Nanobody changes against RadC

The target was the DNA repair protein RadC from Alcaligenaceae, possibly a single domain of it. All structures and binding effects here were computed, not measured.

Target: MNRPAVVRDFCISLLSHEVVEKCLLLLVNTRHQLIHHEEASRGTLNQTAVYPREIAATALRHNAWGVILAHNHPSGLAQPSLADIQLTQQLRRGLALLDIRLVDHIIVAGATAISLAELGKL

Starting nanobody: QVQLVETGGGLVQPGGSLRLSCTASGFTLPINAMTWYRQAPGKQRELVAVILTENGRTNYTDSVRGRFTISRDNTKNMVYLQMNSLKPEDTAVYYCNVDLSDSWGQGTQVTVSS

Predicted complex (target, then binder):
Amino acid sequence: MNRPAVVRDFCISLLSHEVVEKCLLLLVNTRHQLIHHEEASRGTLNQTAVYPREIAATALRHNAWGVILAHNHPSGLAQPSLADIQLTQQLRRGLALLDIRLVDHIIVAGATAISLAELGKL
Amino acid sequence: QVQLVETGGGLVQPGGSLRLSCTASGFTLPINAMTWYRQAPGKQRELVAVILTENGRTNYTDSVRGRFTISRDNTKNMVYLQMNSLKPEDTAVYYCNVDLSDSWGQGTQVTVSS
């Protein structure tokens, strides 16, 4: 099993049964090994107002080389929303200023997941 | 150098139990996540169980929920999979993974047959 599949399976395992939208943050080192994970501390629906600043702060605190973001669509439709794409691009640009790579953004819908990196939407 | 060693597999009758162990070495401490995967003949490797070390959160694939329990021993960098009420469909080679690495051990064979 290759590393993208391992990451997708991991994200599915943690998010596939969530009935509300939740976000998972994975911090990695230069060898793409997990050094920290964090779920949203509040199950709030106000994701876009909080995510980039909190993600950047957490990545800096842990001296991360890279970030993988994941969240679920309780609807069961994996297609990224415009808000998902805008958040992803905003986060990528912000992290780049801190020399932190946005490695991927994974969207989980039921037992499936898609990668925004593979879709060219980073 | 990362090394993973799985043990505890064997031949067991349906309804039986086995306890798998995984010893991980060469990882940067602390370890953040430990998982069990399995691969049946002719099938893709699938995730079975996950444990997050910081908060102890676990999750399982639906086919094993309630029958399998993942646990860990932080003092020895070991992860366990207690498998109860085993069924023929649980027959597979079981692998552990640590921190989403691309390193894999040889796995341990579990065979459940009547």

Numbering runs sequentially along each chain, without an antibody scheme. The nanobody sat across a target helix and a nearby loop and strand. Its A33, V50, L52 and L100 gathered around target F10, while N32 and D99 hydrogen-bonded to the backbone at target L34. In CDR2, R57 and N59 met target L14 and S13, and framework residues lay along the target's N-terminal end.

Step 1. L100F made the nanobody much less likely to bind, by the model. The CDR3 leucine had nestled among target V6, F10 and L34, with a backbone hydrogen bond to target R3. Phenylalanine gave no reliable pose, suggesting that this hydrophobic spot did not suit a broad, rigid ring.

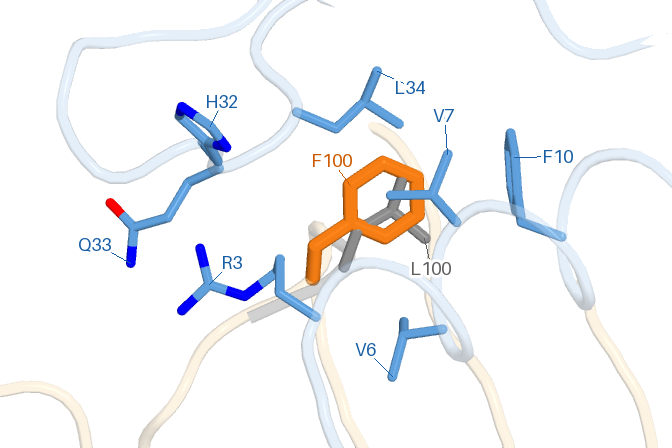
L100F near target V6, F10 and L34, with the old side chain gray, the new one orange and target residues blue. These views use one predicted model apiece and draw its polar contacts as dashes; some don't hold up in repeat predictions, and the text doesn't count them.

Step 2. With N97F/L100Y, the modelled interaction got much weaker. CDR3's N97 had only grazed target V6, and the variant could not be placed confidently. Another ring at 100 was a plausible cause, though the changes were not separated.

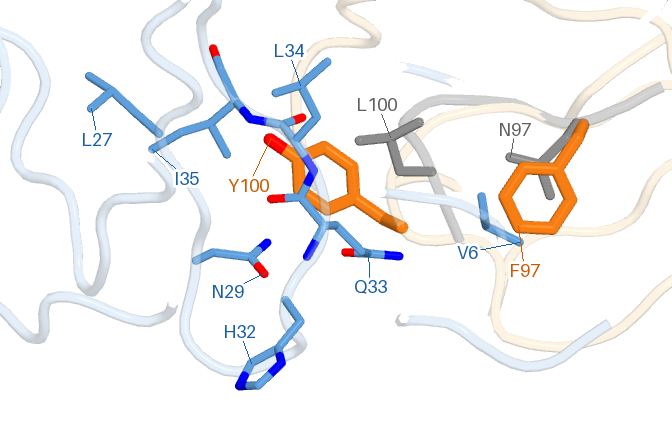
N97F/L100Y laid onto the earlier pose, near target V6, Q33 and L34.

Step 3. N59K/L100R also weakened the modelled interaction greatly. N59 had hydrogen-bonded to the backbone of target S13. No dependable pose emerged; arginine's charge may have been costly among leucine's hydrophobic partners, but lysine could have contributed.

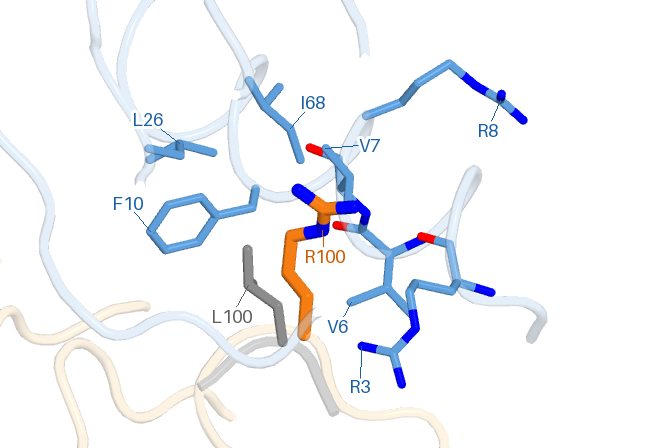
L100R laid onto the earlier pose, near target R3, V6 and F10.

Step 4. D99Y/S101E left binding far less likely, by the model. In CDR3, D99 had rested on target L34 and paired with its backbone, while S101 hardly reached target R3. Tyrosine might have crowded that pairing, but without a trustworthy pose neither change could be blamed.

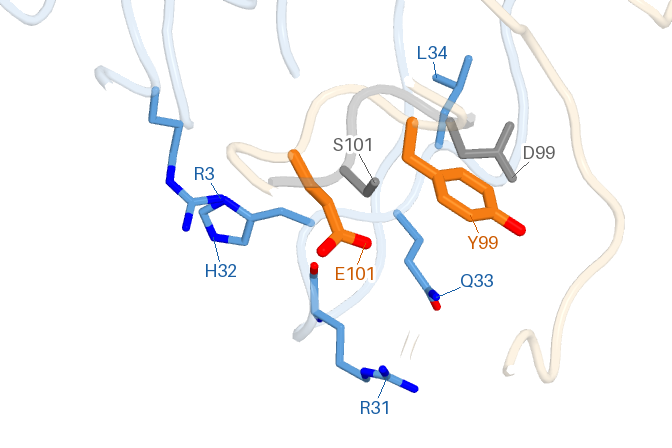
D99Y/S101E beside target R3, Q33 and L34.

Step 5. N32V/D99N strengthened the modelled interaction. CDR1's V32 gave up asparagine's hydrogen bonds to the backbone of target L34 and I35, but still packed on both and reached target H37. N99 kept its backbone pairing with target L34 while shedding a charge. Framework Y37 gained packing and a hydrogen bond at target V6, which L100 stopped touching. Valine plausibly suited these greasy neighbours, though credit belonged to the pair. Both changes were carried forward.

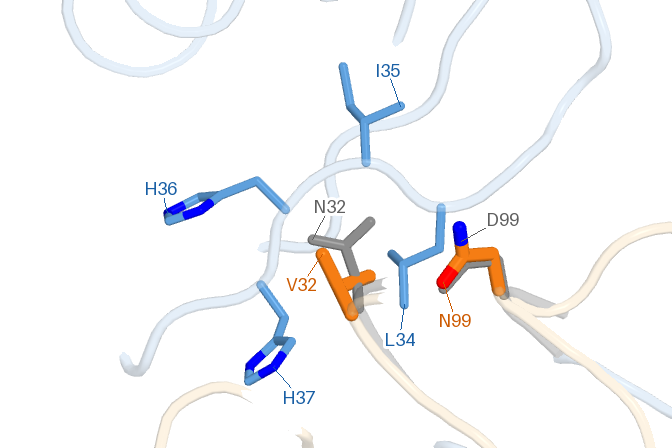
N32V/D99N against target L34, I35 and H37.

Step 6. After L52N, the model rated binding much less likely. This CDR2 leucine had covered target F10, L14 and H37, and the variant had no convincing pose. Asparagine's amide probably made a poor cover for the ring of target F10.

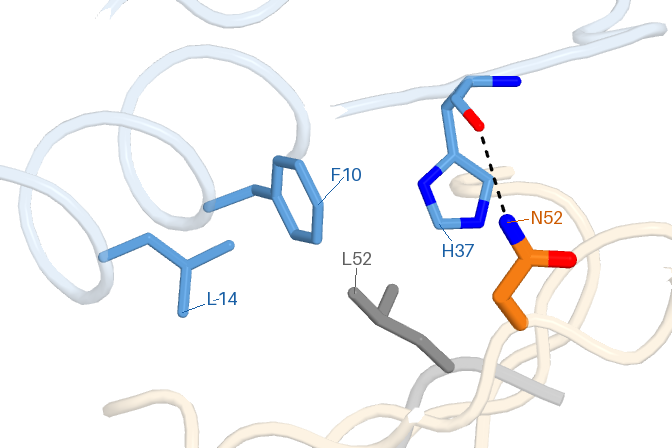
L52N near target F10, L14 and H37.

Step 7. A33P/N99H sharply weakened the modelled interaction. CDR1's A33 had touched target F10, and N99 had paired with target L34. Proline could have distorted the loop, or histidine crowded the pairing; the placement was too uncertain to tell.

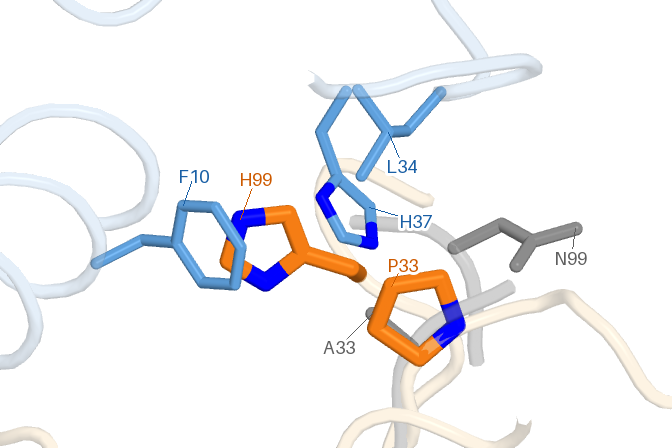
A33P/N99H laid onto the earlier pose, near target F10, L34 and H37.

Step 8. T35Q made binding less likely, by the model. Threonine, at the end of CDR1, had by then been packing on target F10, whereas glutamine only brushed it. Nanobody Y37 also lost its hydrogen bond to the backbone of target V6. The compact side chain apparently fitted better than a long polar one.

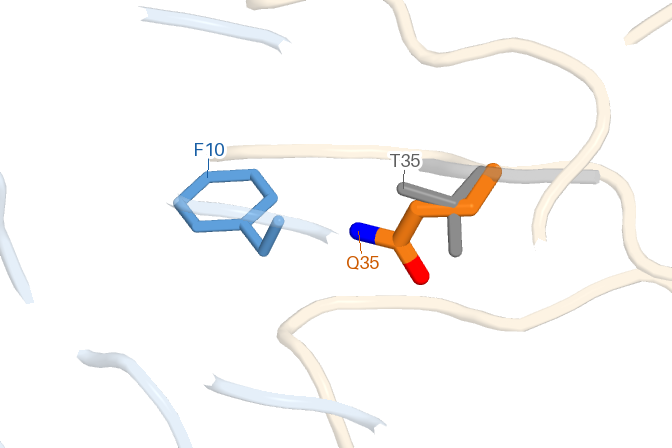
T35Q beside target F10.

Step 9. D102N left the modelled interaction about unchanged. Although this CDR3 aspartate had begun in a salt bridge with target R3, it scarcely touched it in the best design so far. Asparagine merely skimmed target R3 and R31, so the charge seemed to matter little. D102 stayed.

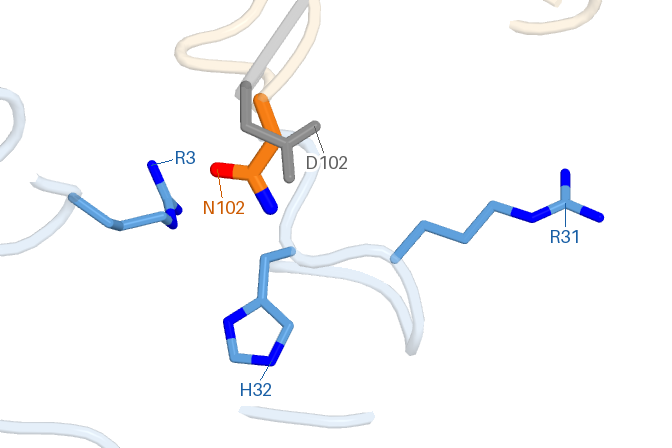
D102N near target R3, R31 and H32.

Step 10. With N59F, the modelled interaction got much stronger. Asparagine's hydrogen bond to the backbone of target S13 gave way to a ring lying over target S13 and L14. Burying that stretch of helix presumably outweighed the losses, which included T35 packing on target F10, Y37 packing on target V6 and R57's hydrogen bond to target L14. F59 was kept.

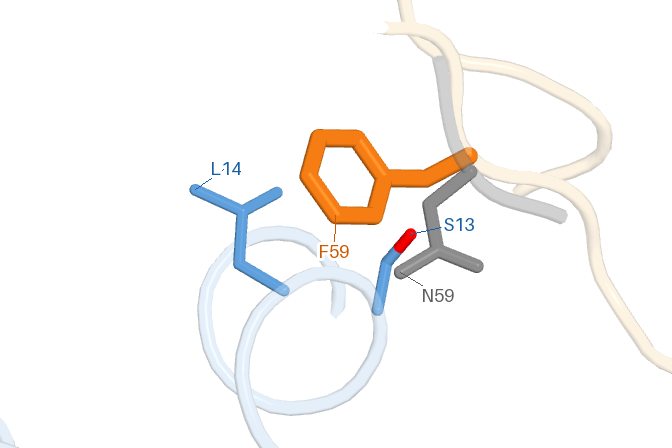
N59F against target S13 and L14.

Step 11. V50K/F59I made the nanobody far less likely to bind, by the model, and no reliable pose remained. CDR2's V50 had packed on target F10, an unpromising neighbour for a charged lysine. Losing the ring over target S13 and L14 may also have hurt.

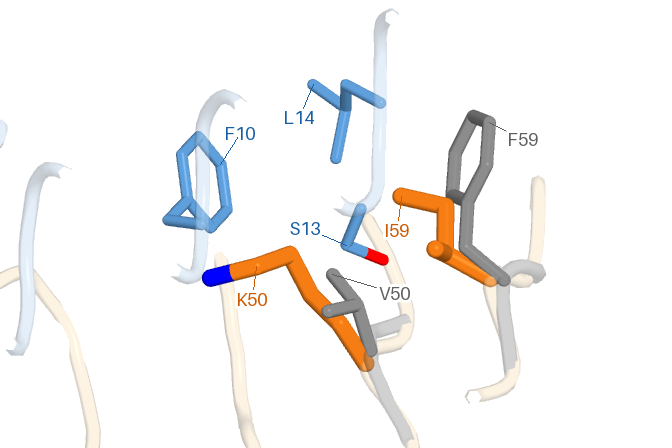
V50K/F59I laid onto the earlier pose, near target F10, S13 and L14.

Step 12. Under A33G/V50A, the modelled interaction became much weaker. Both original residues had packed on target F10, but glycine made no lasting contact and alanine only grazed target S13. V32 also lost target H37, while Y37 gained target D9. Trimming both side chains probably left target F10 poorly enclosed.

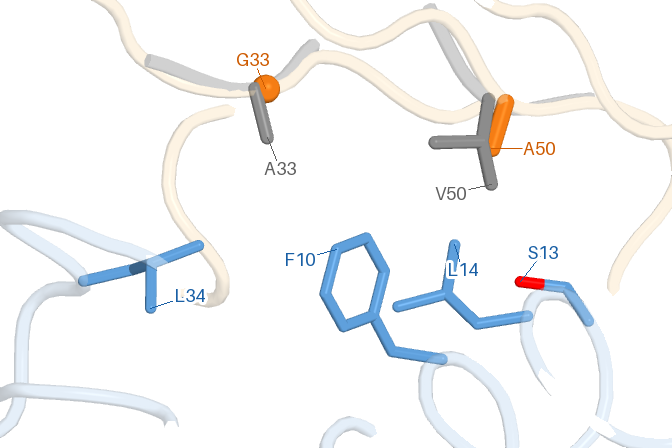
A33G/V50A around target F10 and S13.

Step 13. A33V alone made binding much less likely, by the model. Valine added just two methyl groups, yet the variant could not be positioned with confidence. Alanine's place against target F10 apparently had little room to spare.

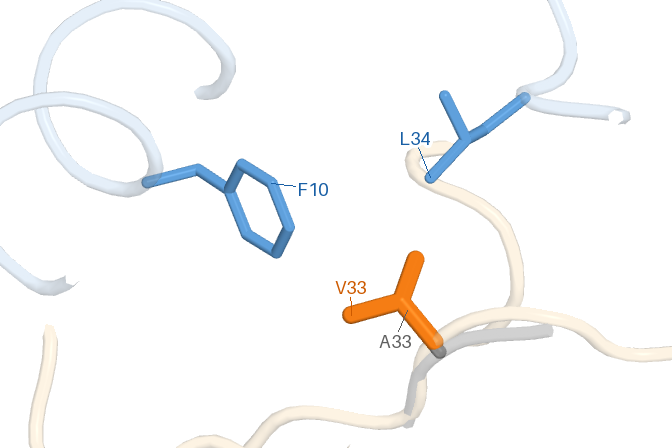
A33V laid onto the earlier pose, near target F10 and L34.

Step 14. A33Y/F59T greatly weakened the modelled interaction and yielded no credible pose. Tyrosine was probably too large beside target F10, given the valine result, although threonine also removed the ring covering target S13 and L14.

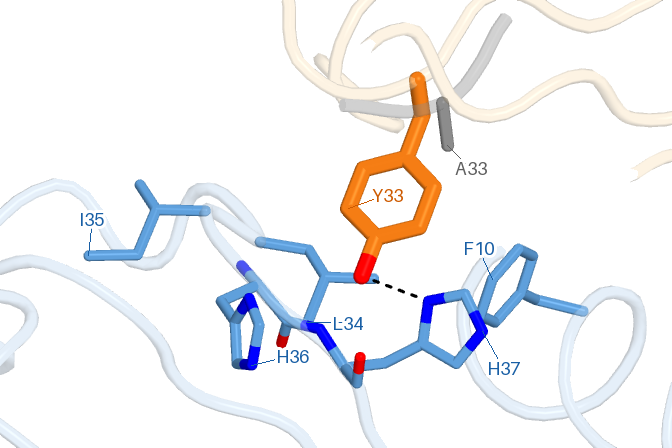
A33Y near target F10, L34 and H37.

Step 15. L52T/R57Y made binding more likely, by the model. T52 kept leucine's packing on target F10 and H37, perhaps helped by a methyl group that asparagine lacked. Y57 traded a salt bridge with target E39 for packing on target S13 and L14 and a hydrogen bond to the S13 backbone. Nanobody Y37 gained packing and a hydrogen bond at target D9, and V50 reached target S13, while F59 lost target L14 and D62 its bond to target H17. Fuller coverage of the helix may explain the gain, though neither change was tested alone. Both were retained.

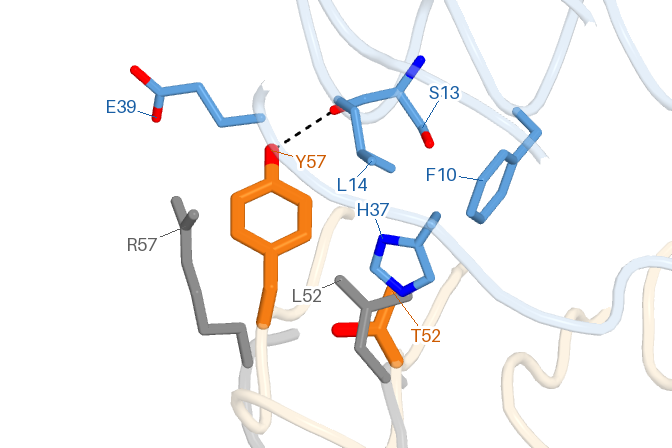
L52T/R57Y among target F10, S13, L14, H37 and E39.

Step 16. T52D/Y57G weakened the modelled interaction. Aspartate hydrogen-bonded to target H37 but left target F10, and glycine lost tyrosine's hold on target S13 and L14. Nanobody E54 picked up target H36 and H37, while N99 lost a hydrogen bond to target L34. The new polar contacts apparently did not repay the lost packing.

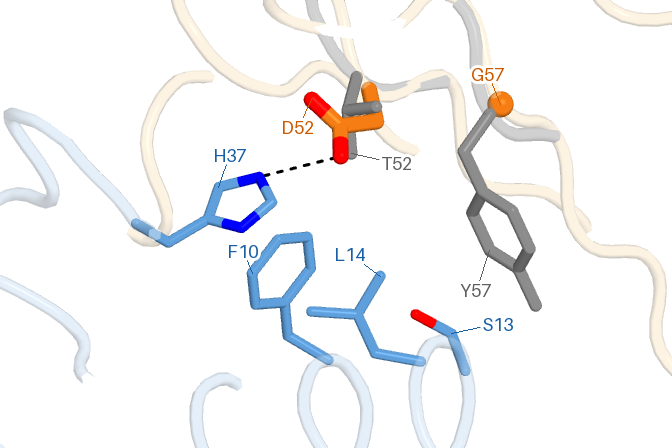
T52D/Y57G near target F10, S13, L14 and H37.

Step 17. With L100Y, binding was far less likely, by the model. Leucine had been seated among target V6, V7, F10 and L34. The pose shifted, putting tyrosine against a different target patch that included L60, A64 and W65. A33 lost target F10, and Y37 lost target M1 and its hydrogen bond to target D9. As in step 1, a ring seemed not to fit the original pocket.

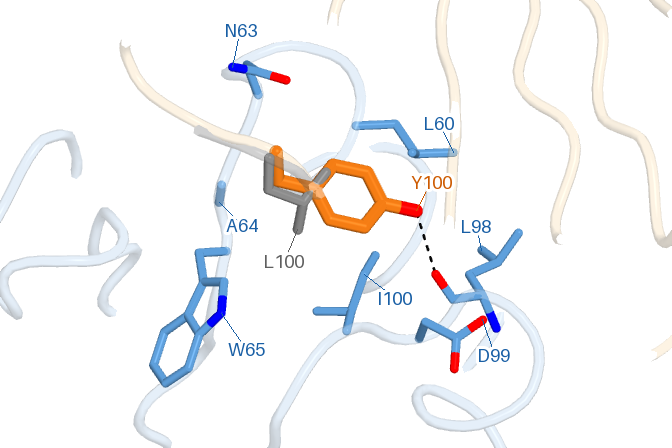
L100Y near target L60, A64 and W65, with the old binder laid onto the new pose.

Step 18. F27N/A33F made the modelled interaction much weaker, with no dependable pose. Crowding of target F10 by residue 33 was the likely reason. CDR1's F27 had no consistent target contact, but replacing it could have unsettled the loop.

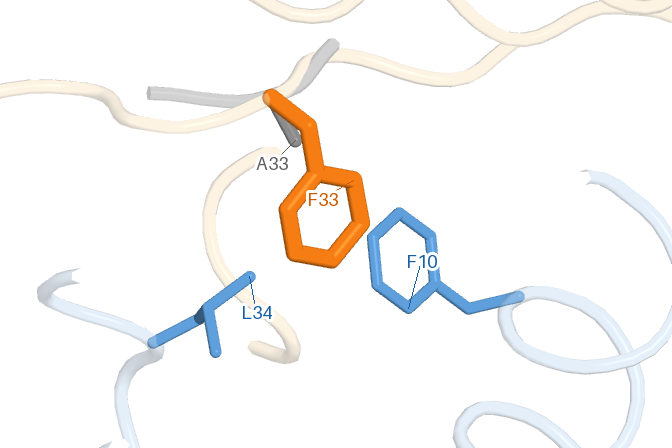
A33F beside target F10 and L34.

The best design overall came from step 15 and carried N32V/L52T/R57Y/N59F/D99N. It had a confidently predicted interface and was much more likely to bind than the start, by the model.

Final nanobody: QVQLVETGGGLVQPGGSLRLSCTASGFTLPIVAMTWYRQAPGKQRELVAVITTENGYTFYTDSVRGRFTISRDNTKNMVYLQMNSLKPEDTAVYYCNVNLSDSWGQGTQVTVSS

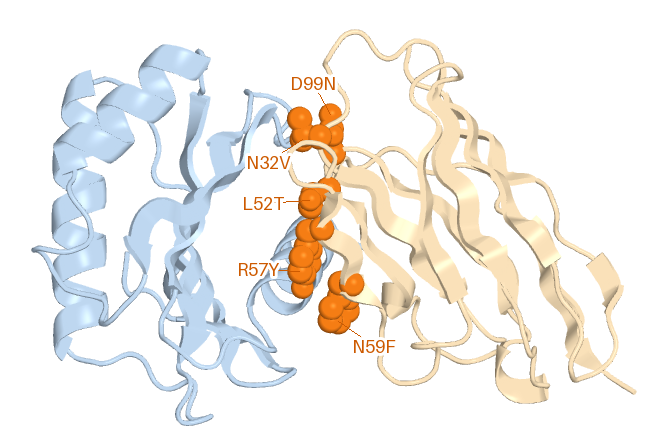
The final complex, with the target pale blue, the nanobody pale orange and side chains differing from the start as orange spheres.

The predictions favored a close, largely nonpolar fit around target F10: alanine at nanobody position 33, valine at 50, leucine or threonine at 52, and leucine at 100, which also reached target V6, V7 and L34. Along the helix near target S13, they favored aromatic rings, most clearly F59, with Y57 supported only alongside T52. At target L34 and I35, they favored V32 together with N99 and its backbone pairing. The salt bridge to target E39 and the charge at nanobody position 102 appeared dispensable. The changes to avoid, by the model, were anything larger than alanine at 33, rings at 100, asparagine at 52 and glutamine at 35. Introducing charges around target F10 or trimming 33 and 50 also looked unfavorable, though that evidence came only from paired changes.